Interviewer: What is the target?

Designer: It is a STAG domain-containing protein from a tetrapod, possibly just one domain of it. The binder is a nanobody, with variable loops called CDR1, CDR2 and CDR3.

Interviewer: The target sequence is: KPAGPNRMNGHHQQNGVENMMLFEVVKMGKSAMQSVVDDWIESYKHDRDIALLDLINFFIQCSGCKGVVTAEMFRHMQNSEIIRKMTEEFDEDSGDYPLTMAGPQWKKFKSSFCEFIGVLVRQCQYSIIYDEYMMDTVISLLTGLSDSQVRAFRHTSTLAGQHFFIYSASI

The starting nanobody is: QVQLVESGGGLVQAGGSLRLSCAASGSISNFLFLGWYRQAPGKQRELVAAILRGGTILYADSVKGRFTLSRDNAKNTVYLQMNSLKPEDTAVYYCNVAQTRSYWGQGTQVTVSS

The predicted pose of the binder on its target:
């Protein structure tokens, strides 16, 4: 049987959702943000590329994109090509995305998103891992997303970027 | 490439305990996320408890203090100890392991009678 976009093998899991950690934790709310950020920093100390990939996919997922940036894409592609591929994975009918969706859980999500980014930037300022590699990687991606034809990418990256660009200007 | 099998669900009186197990067919040592979700009829699936890659364990507020998440790397198994169960804990519980992609179990039913 061929698998179509609207056909399922009986039930279950959404296909195409790969990295759920940061998205699901932020969706839980603000109560654990300091612990979540500390955990991410420890992950970054252990393997920078894997941690950055988690953060990149968090931004992609927050924009409502169903695509996933793979480790191979991260290592071998320019940001413009990555963004183009993620744009191809965008659902044409997804006018709503987590930052704009209606309902109490999604209003809470925007607040938690901002809290997560704020805590992340603040903790990285006080940590020895806040270096040129992290800043170059994150700022390059956020800048590329802010130029996207997709409003969700522009909105999500602009909101996140406010915290990163303020820090970058103060160096 | 990882298959997950949940067990330990069942029917229990309010105030009782259950221990859920999630056995993985492959190594779970290189995970980004290990956790349990639950879904009650007519409700959205919600995260219950998780072990993050950095070692932090998080719990939903509704289960904090009653549920304990643990794992046994030698057995490739994740556990959820559920104490002081309430009727509102009734749901299908799903194990989730996220690496480069998400792996999900089939789910195990937990029913808490009043």
């Amino acid at each position: 049987k061929p698998a179509g976009p609207n056909r399922m093998n009986g039930h279950h899991q959404q296909n195409g959702v790969e990295n759920m950690m940061l998205f699901e934790v932020v969706k839980m709310g603000k109560s654990a943000m300091q612990s979540v950020v500390d955990d991410w920093i420890e992950s970054y100390k252990h393997d920078r590329d894997i941690a950055l990939l988690d953060l990149i996919n968090f931004f992609i997922q927050c924009s409502g994109c169903k695509g996933v940036v793979t480790a191979e894409m991260f290592r071998h592609m320019q940001n413009s090509e990555i963004i183009r591929k993620m744009t191809e994975e965008f659902d044409e009918d997804s006018g709503d995305y987590p930052l704009t969706m209606a309902g109490p859980q999604w209003k809470k999500f925007k607040s938690s998103f901002c809290e997560f980014i704020g805590v992340l930037v603040r903790q990285c300022q006080y940590s020895i891992i806040y270096d040129e590699y992290m800043m170059d990687t994150v700022i390059s991606l956020l800048t590329g997303l802010s130029d996207s034809q997709v409003r969700a990418f522009r909105h999500t990256s602009t909101l996140a970027g406010q915290h990163f660009f303020i820090y970058s200007a103060s160096i | 490439q990882v298959q997950l099998v949940e067990s330990g669900g069942g029917l229990v009186q309010a105030g009782g305990s259950l221990r859920l197990s999630c056995a993985a067919s492959g190594s779970i040592s290189n995970f980004l996320f290990l956790g349990w979700y639950r879904q009650a009829p007519g409700k959205q699936r919600e995260l219950v408890a998780a072990i993050l890659r950095g070692g932090t364990i998080l719990y939903a507020d509704s289960v904090k203090g009653r549920f304990t998440l643990s794992r046994d790397n030698a057995k490739n198994t994740v556990y959820l100890q559920m104490n002081s169960l309430k009727p509102e804990d009734t749901a299908v519980y799903y194990c989730n392991v996220a690496q480069t992609r998400s792996y999900w179990g089939q789910g195990t039913q937990v029913t808490v009678s009043s």

Which site are we looking at?

Designer: It includes a target loop from His12 to Asn19 and the largely helical stretch from Met21 to Asp54. Numbering runs sequentially along each chain, without an antibody scheme. Structures and outcomes are all computed, not measured, so a higher rank means only better predicted binding. Each design is compared with its parent, the best so far.

Interviewer: What happens with valine in place of the binder's Phe33, in CDR1?

Designer: It ranks worse. An aromatic ring gives way to a small branched side chain, but neither this design nor the starting one docks reliably, so contacts cannot explain the result.

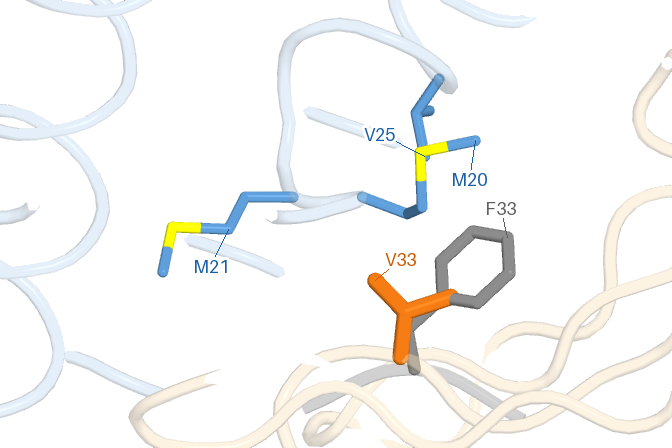
Valine in place of Phe33 near target Met20, Met21 and Val25, with the old side chain gray, the new one orange and target residues blue. Only one of the repeated predictions is pictured each time, with dashes for its possible hydrogen bonds; a bond that most other predictions lack is treated as absent in the text.

Interviewer: And lysine in place of Arg53, in CDR2?

Designer: That also ranks worse. The positive charge is preserved, though lysine offers fewer ways to hydrogen bond. With the placement still uncertain, the cause is unclear.

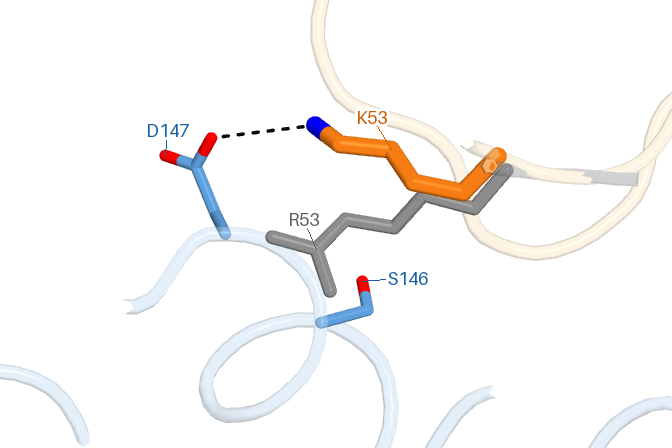
Lysine in place of Arg53 near target Ser146 and Asp147, with the old binder overlaid on the new pose.

Interviewer: Take arginine in place of Phe33, isoleucine in place of Gly55 in CDR2, and alanine in place of Thr100 in CDR3.

Designer: The combination ranks worse. It adds a charge, stiffens a flexible position and removes a hydroxyl, but no dependable pose shows which of these matters.

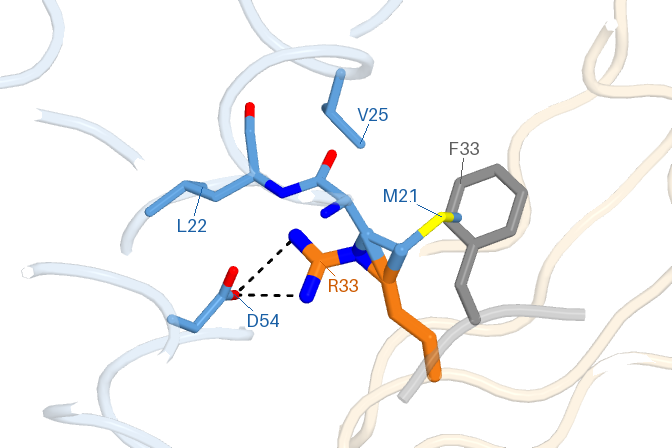
Arginine in place of Phe33, with target Met21, Leu22, Val25 and Asp54.

Interviewer: How about phenylalanine in place of Leu52 in CDR2, with serine in place of Thr100 and lysine in place of Arg101 in CDR3?

Designer: This design ranks worse too. Each change stays within a chemical family, and the model again settles on no interface that could account for the drop.

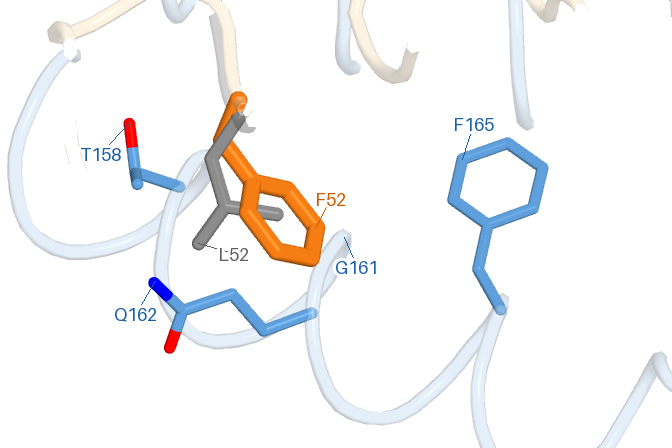
Phenylalanine in place of Leu52 near target Thr158, Gly161, Gln162 and Phe165, with the old binder overlaid on the new pose.

Interviewer: What of methionine in place of Tyr59, in CDR2?

Designer: It ranks below the parent. A flexible, nonpolar chain replaces the ring and its hydroxyl, and the docking remains too uncertain to interpret.

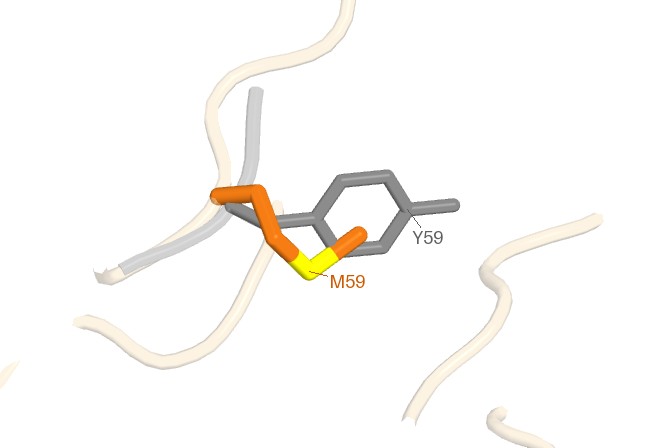
Methionine in place of Tyr59, with the old binder overlaid on the new pose and no target residue near enough to draw.

Interviewer: And lysine in place of Gly54, also in CDR2?

Designer: That ranks better and becomes the parent. Where the glycine had no reliable placement, the lysine rests against the target's Asp38. A positive side chain plausibly suits this acidic stretch of helix, although no salt bridge appears.

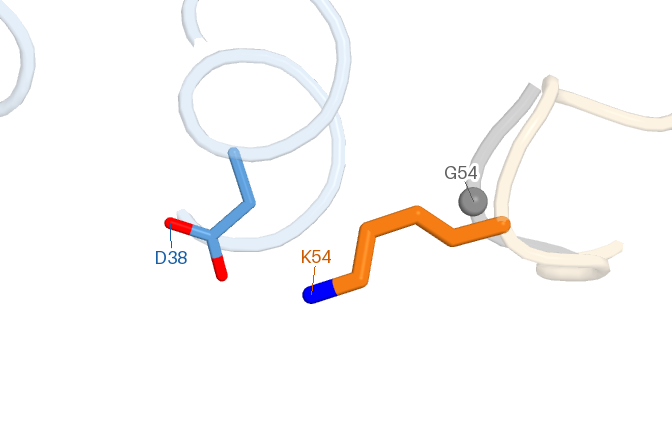
Lysine in place of Gly54 beside target Asp38, with the old binder overlaid on the new pose.

Interviewer: Now consider serine in place of Leu32 in CDR1, valine in place of Phe33, and isoleucine in place of Tyr59.

Designer: Together they rank far better, and all are carried forward. Leu32 only grazed the target's Ser43, and the serine has no consistent partner. Val33 keeps the phenylalanine's contact with target Met21 but gives up Val25, while Ile59 brushes target Met28 as the tyrosine did. Elsewhere, binder Phe31 meets target His46, binder Leu52 meets Ser35, and binder Arg53 meets Asp39, while Lys54 leaves the target's Asp38.

Smaller side chains may let the neighbors settle closer. No single change earns the credit, and Val33 alone ranked worse in the starting nanobody, so context seems to matter.

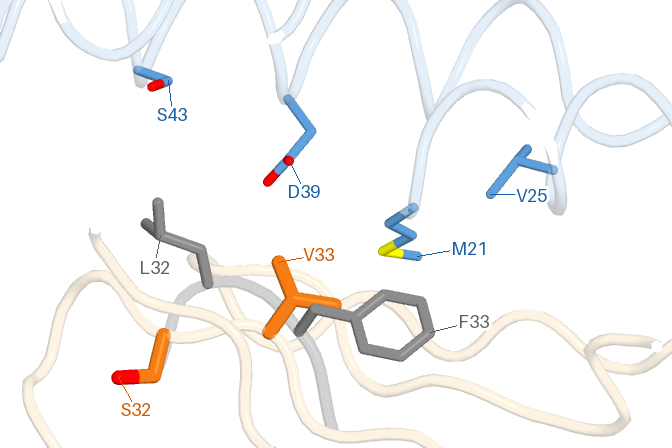
Valine in place of Phe33 and serine in place of Leu32, with target Met21, Val25, Asp39 and Ser43.

Interviewer: What about glycine in place of Leu52, serine in place of Thr56 in CDR2, and isoleucine in place of Ser102 in CDR3?

Designer: The design ranks far worse and no longer docks convincingly. In the parent, Leu52 lies against target Ser35 and Asp39, Thr56 skims that same serine, and Ser102 pairs its backbone with target Gly16 and Val17. Removing the leucine's bulk or crowding that pairing could each be responsible.

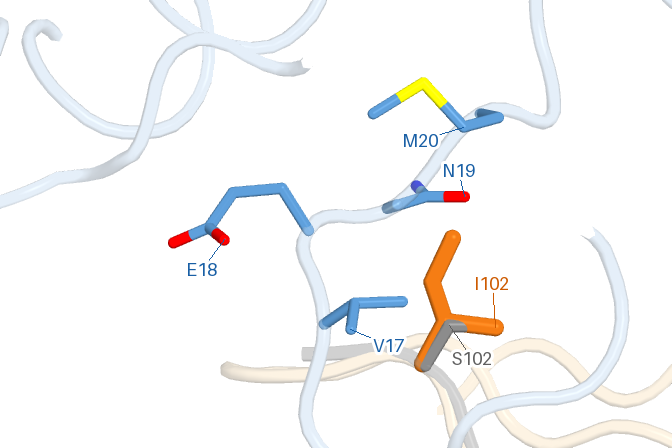
Isoleucine in place of Ser102 near target Val17, Glu18, Asn19 and Met20, with the variant overlaid on the parent's pose.

Interviewer: Suppose we have asparagine in place of Leu52, arginine in place of Leu58 in CDR2, and glutamate in place of Arg101.

Designer: It ranks far worse, with no trustworthy pose. The parent's Leu58 covers target Val25 and Ala32, a nonpolar patch likely to disfavor a charge. Its Arg101 lies along target Gly16 and Val17 and hydrogen bonds to the glycine's backbone. That charge is reversed and Leu52 turns polar at the same time, so the blame cannot be divided.

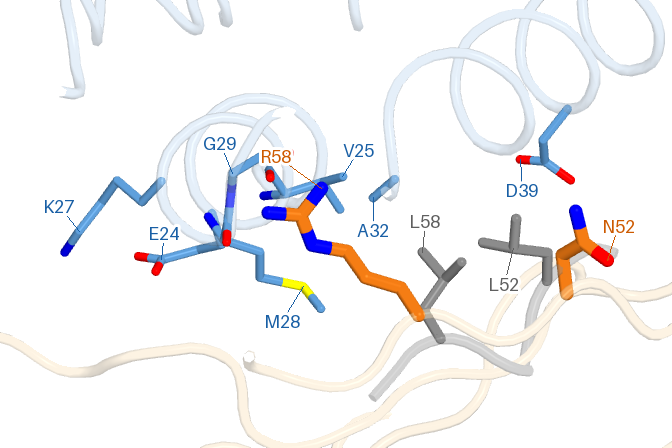
Arginine in place of Leu58 and asparagine in place of Leu52, overlaid on the parent's pose, with target residues including Val25, Met28, Ala32 and Asp39.

Interviewer: And arginine in place of Ser102, by itself?

Designer: Far worse than the parent. The serine's backbone bonds to target Gly16 and Val17 give way to a different pose, where the arginine touches target Glu18 and forms a salt bridge with Asp54. The new charge pair apparently cannot make up for the original arrangement.

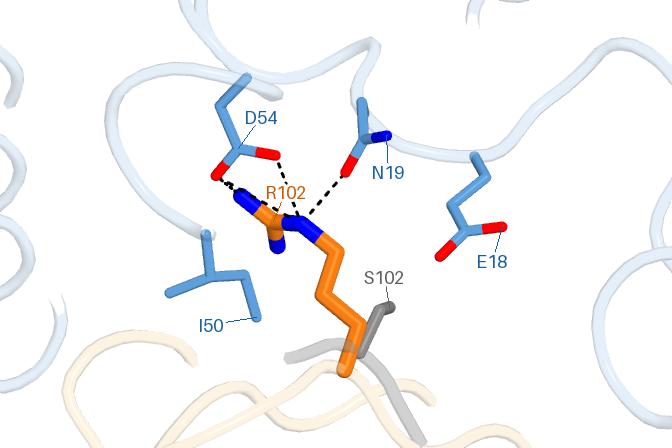
Arginine in place of Ser102 with target Glu18, Asn19, Ile50 and Asp54, the old binder overlaid on the new pose.

Interviewer: How does methionine in place of Val33 fare?

Designer: It ranks far worse. Like valine, it touches target Met21, but the pose shifts. Binder Leu58 gains target Met28, while Phe31 loses the target's His46 and Arg53 loses its contact and backbone hydrogen bond with the target's Asp39. The longer side chain probably pushes the neighboring loops out of position.

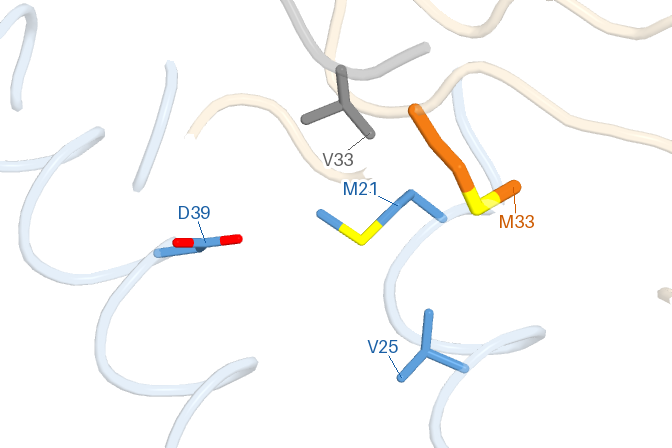
Methionine in place of Val33, with target Met21, Val25 and Asp39.

Interviewer: Consider serine in place of Arg53, isoleucine in place of Thr56, and asparagine in place of Thr100.

Designer: That set ranks worse. Arg53 had salt bridges to target Asp39 and Asp54 and touched Ser43, whereas the serine only hydrogen bonds to Asp39. Ile56 stays marginal, near target Ala32 and Ser35, and Asn100 trades the threonine's contact with target Ile50 for a hydrogen bond to His46.

The pose slides, bringing the binder's framework onto target Met20 but costing Phe31 and Leu52 their contacts. The missing charge is a plausible cause, though it is not isolated here.

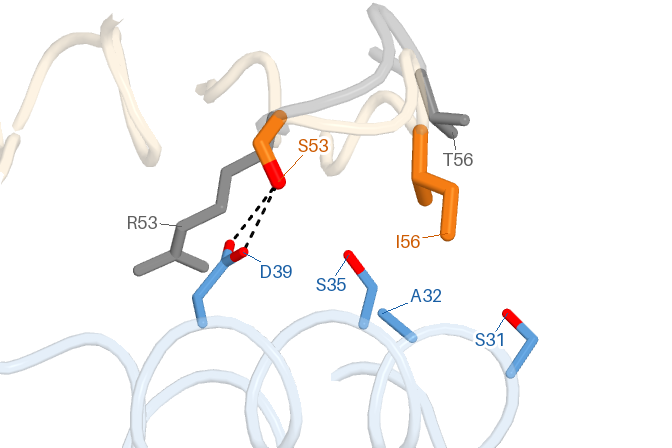
Serine in place of Arg53 and isoleucine in place of Thr56 near target Ser31, Ala32, Ser35 and Asp39, with the old binder overlaid on the new pose.

Interviewer: What does threonine in place of Val33 do?

Designer: It ranks far better and is the new parent. Threonine has nearly valine's shape and keeps the contact with target Met21, while adding a hydrogen bond to target Asn19, probably through its hydroxyl. Binder Phe31 now reaches target Asp47 and Ile50, and framework Arg45 bonds to the target's Gln13. That seems to outweigh losing Leu52's contact with target Ser35 and Arg53's salt bridge to target Asp39.

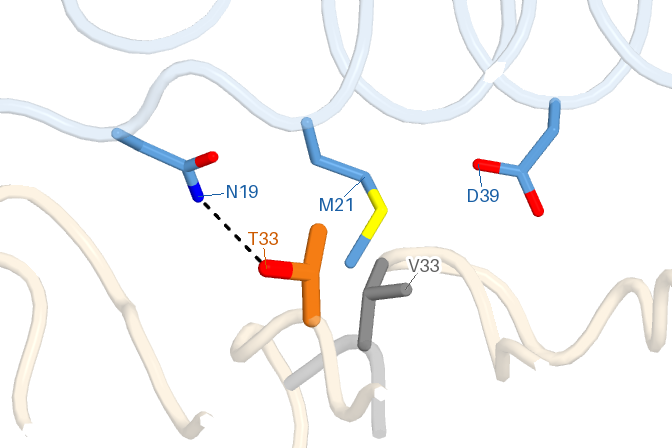
Threonine in place of Val33, with target Asn19, Met21 and Asp39.

Interviewer: And isoleucine in place of Thr56, on its own?

Designer: It ranks about level, so the parent stays. Both residues sit against target Ser35 and Asp39 and keep a backbone hydrogen bond to Asp39, but isoleucine lacks threonine's additional bond there. Binder Gln44 gains a hydrogen bond to target Lys27, while binder Ala98 and Gln99 lose theirs to target Asn19. The hydroxyl at this position looks dispensable.

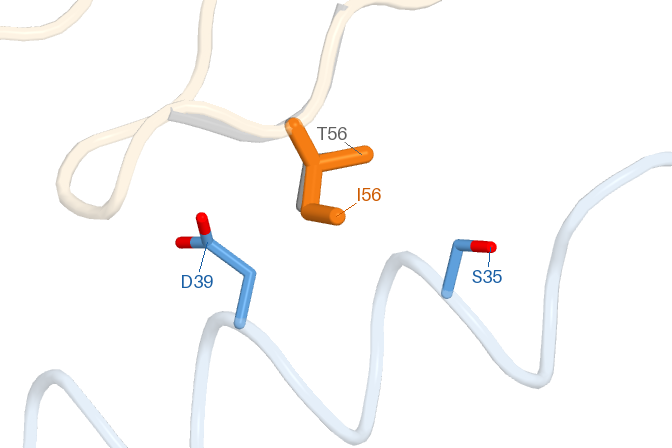
Isoleucine in place of Thr56, with target Ser35 and Asp39.

Interviewer: What about arginine in place of Phe31, in CDR1?

Designer: The design ranks far worse. The ring spans target Ser43, His46, Asp47 and Ile50, and arginine retains only His46. The pose shifts, and despite new contacts elsewhere, Thr33 comes away from target Asn19 and Met21. A broad, flat side chain seems to fit here better than a flexible charged one, even with an aspartate nearby.

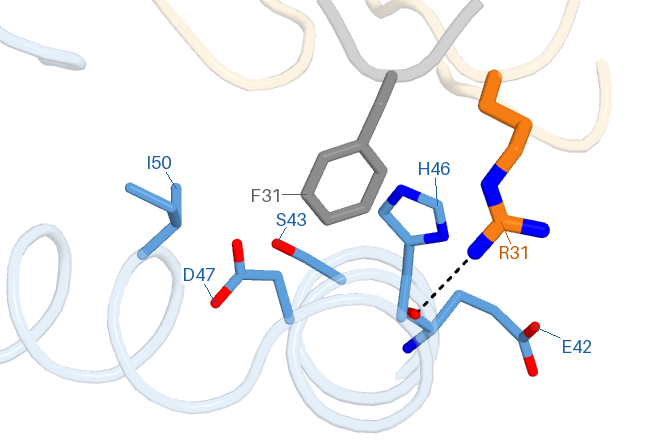
Arginine in place of Phe31, with target Glu42, Ser43, His46, Asp47 and Ile50.

Interviewer: And asparagine in place of Arg53?

Designer: Its rank is far worse. The backbone hydrogen bond to target Asp39 survives, but the contact with Ser43 and the salt bridge to Asp54 disappear. Phe31 also loses target Ser43, Asp47 and Ile50, and some gains in CDR3 do not compensate. Arginine's reach and charge probably help seat this side of the binder. Since lysine also ranked worse, albeit without a reliable pose, charge alone may not suffice.

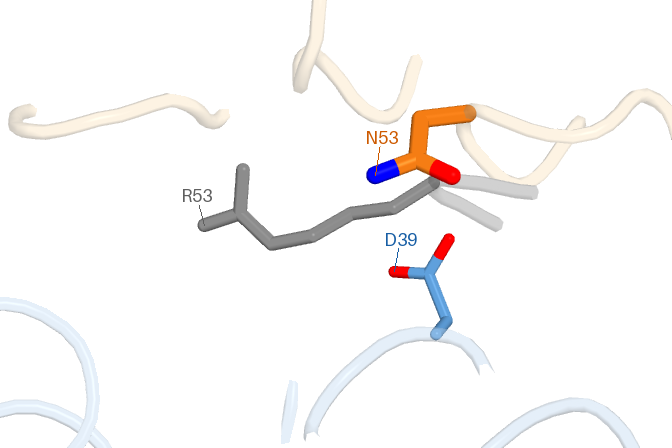
Asparagine in place of Arg53 beside target Asp39, with the old binder overlaid on the new pose.

Interviewer: Which design comes out best overall?

Designer: The one with serine in place of Leu32, threonine in place of Phe33, lysine in place of Gly54 and isoleucine in place of Tyr59. It ranks far better than the start, and its interface is predicted with confidence.

Its sequence is: QVQLVESGGGLVQAGGSLRLSCAASGSISNFSTLGWYRQAPGKQRELVAAILRKGTILIADSVKGRFTLSRDNAKNTVYLQMNSLKPEDTAVYYCNVAQTRSYWGQGTQVTVSS

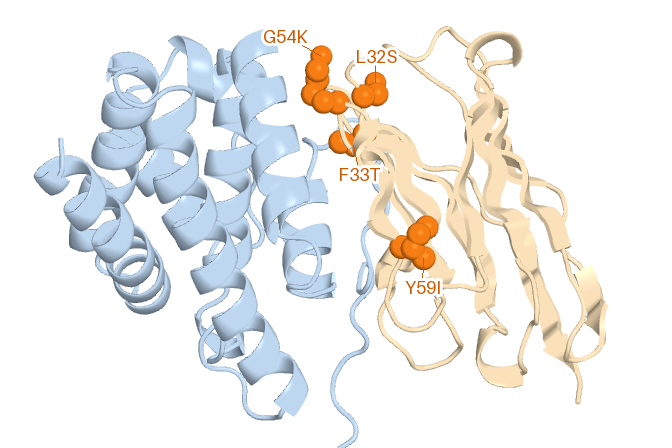
The whole final complex, with the target pale blue, the binder pale orange and side chains that differ from the start as orange spheres.

Interviewer: What does this target want from a binder?

Designer: In CDR1, the predictions favor an aromatic ring at position 31, against the target's His46 and Ile50, and a compact hydrogen-bonding residue at 33, beside its Asn19 and Met21. In CDR2, they favor Arg53 reaching target Asp54 and Lys54 lying by target Asp39 and Glu42, with the loop's backbone bonding to Asp39. Position 56 accepts threonine or isoleucine.

Binder Leu47, Leu52 and Leu58 cover the nonpolar patch formed by target Met21, Val25, Met28 and Val36, although none was changed alone. CDR3 makes backbone bonds along the target loop from Gly16 to Asn19, and serine is preferred at binder position 102.

The predictions argue against a long side chain at binder position 33, arginine at 31 or 102, and a short neutral residue at 53. Above all, they disfavor gaining a local contact at the cost of the pose that holds the rest of the interface together.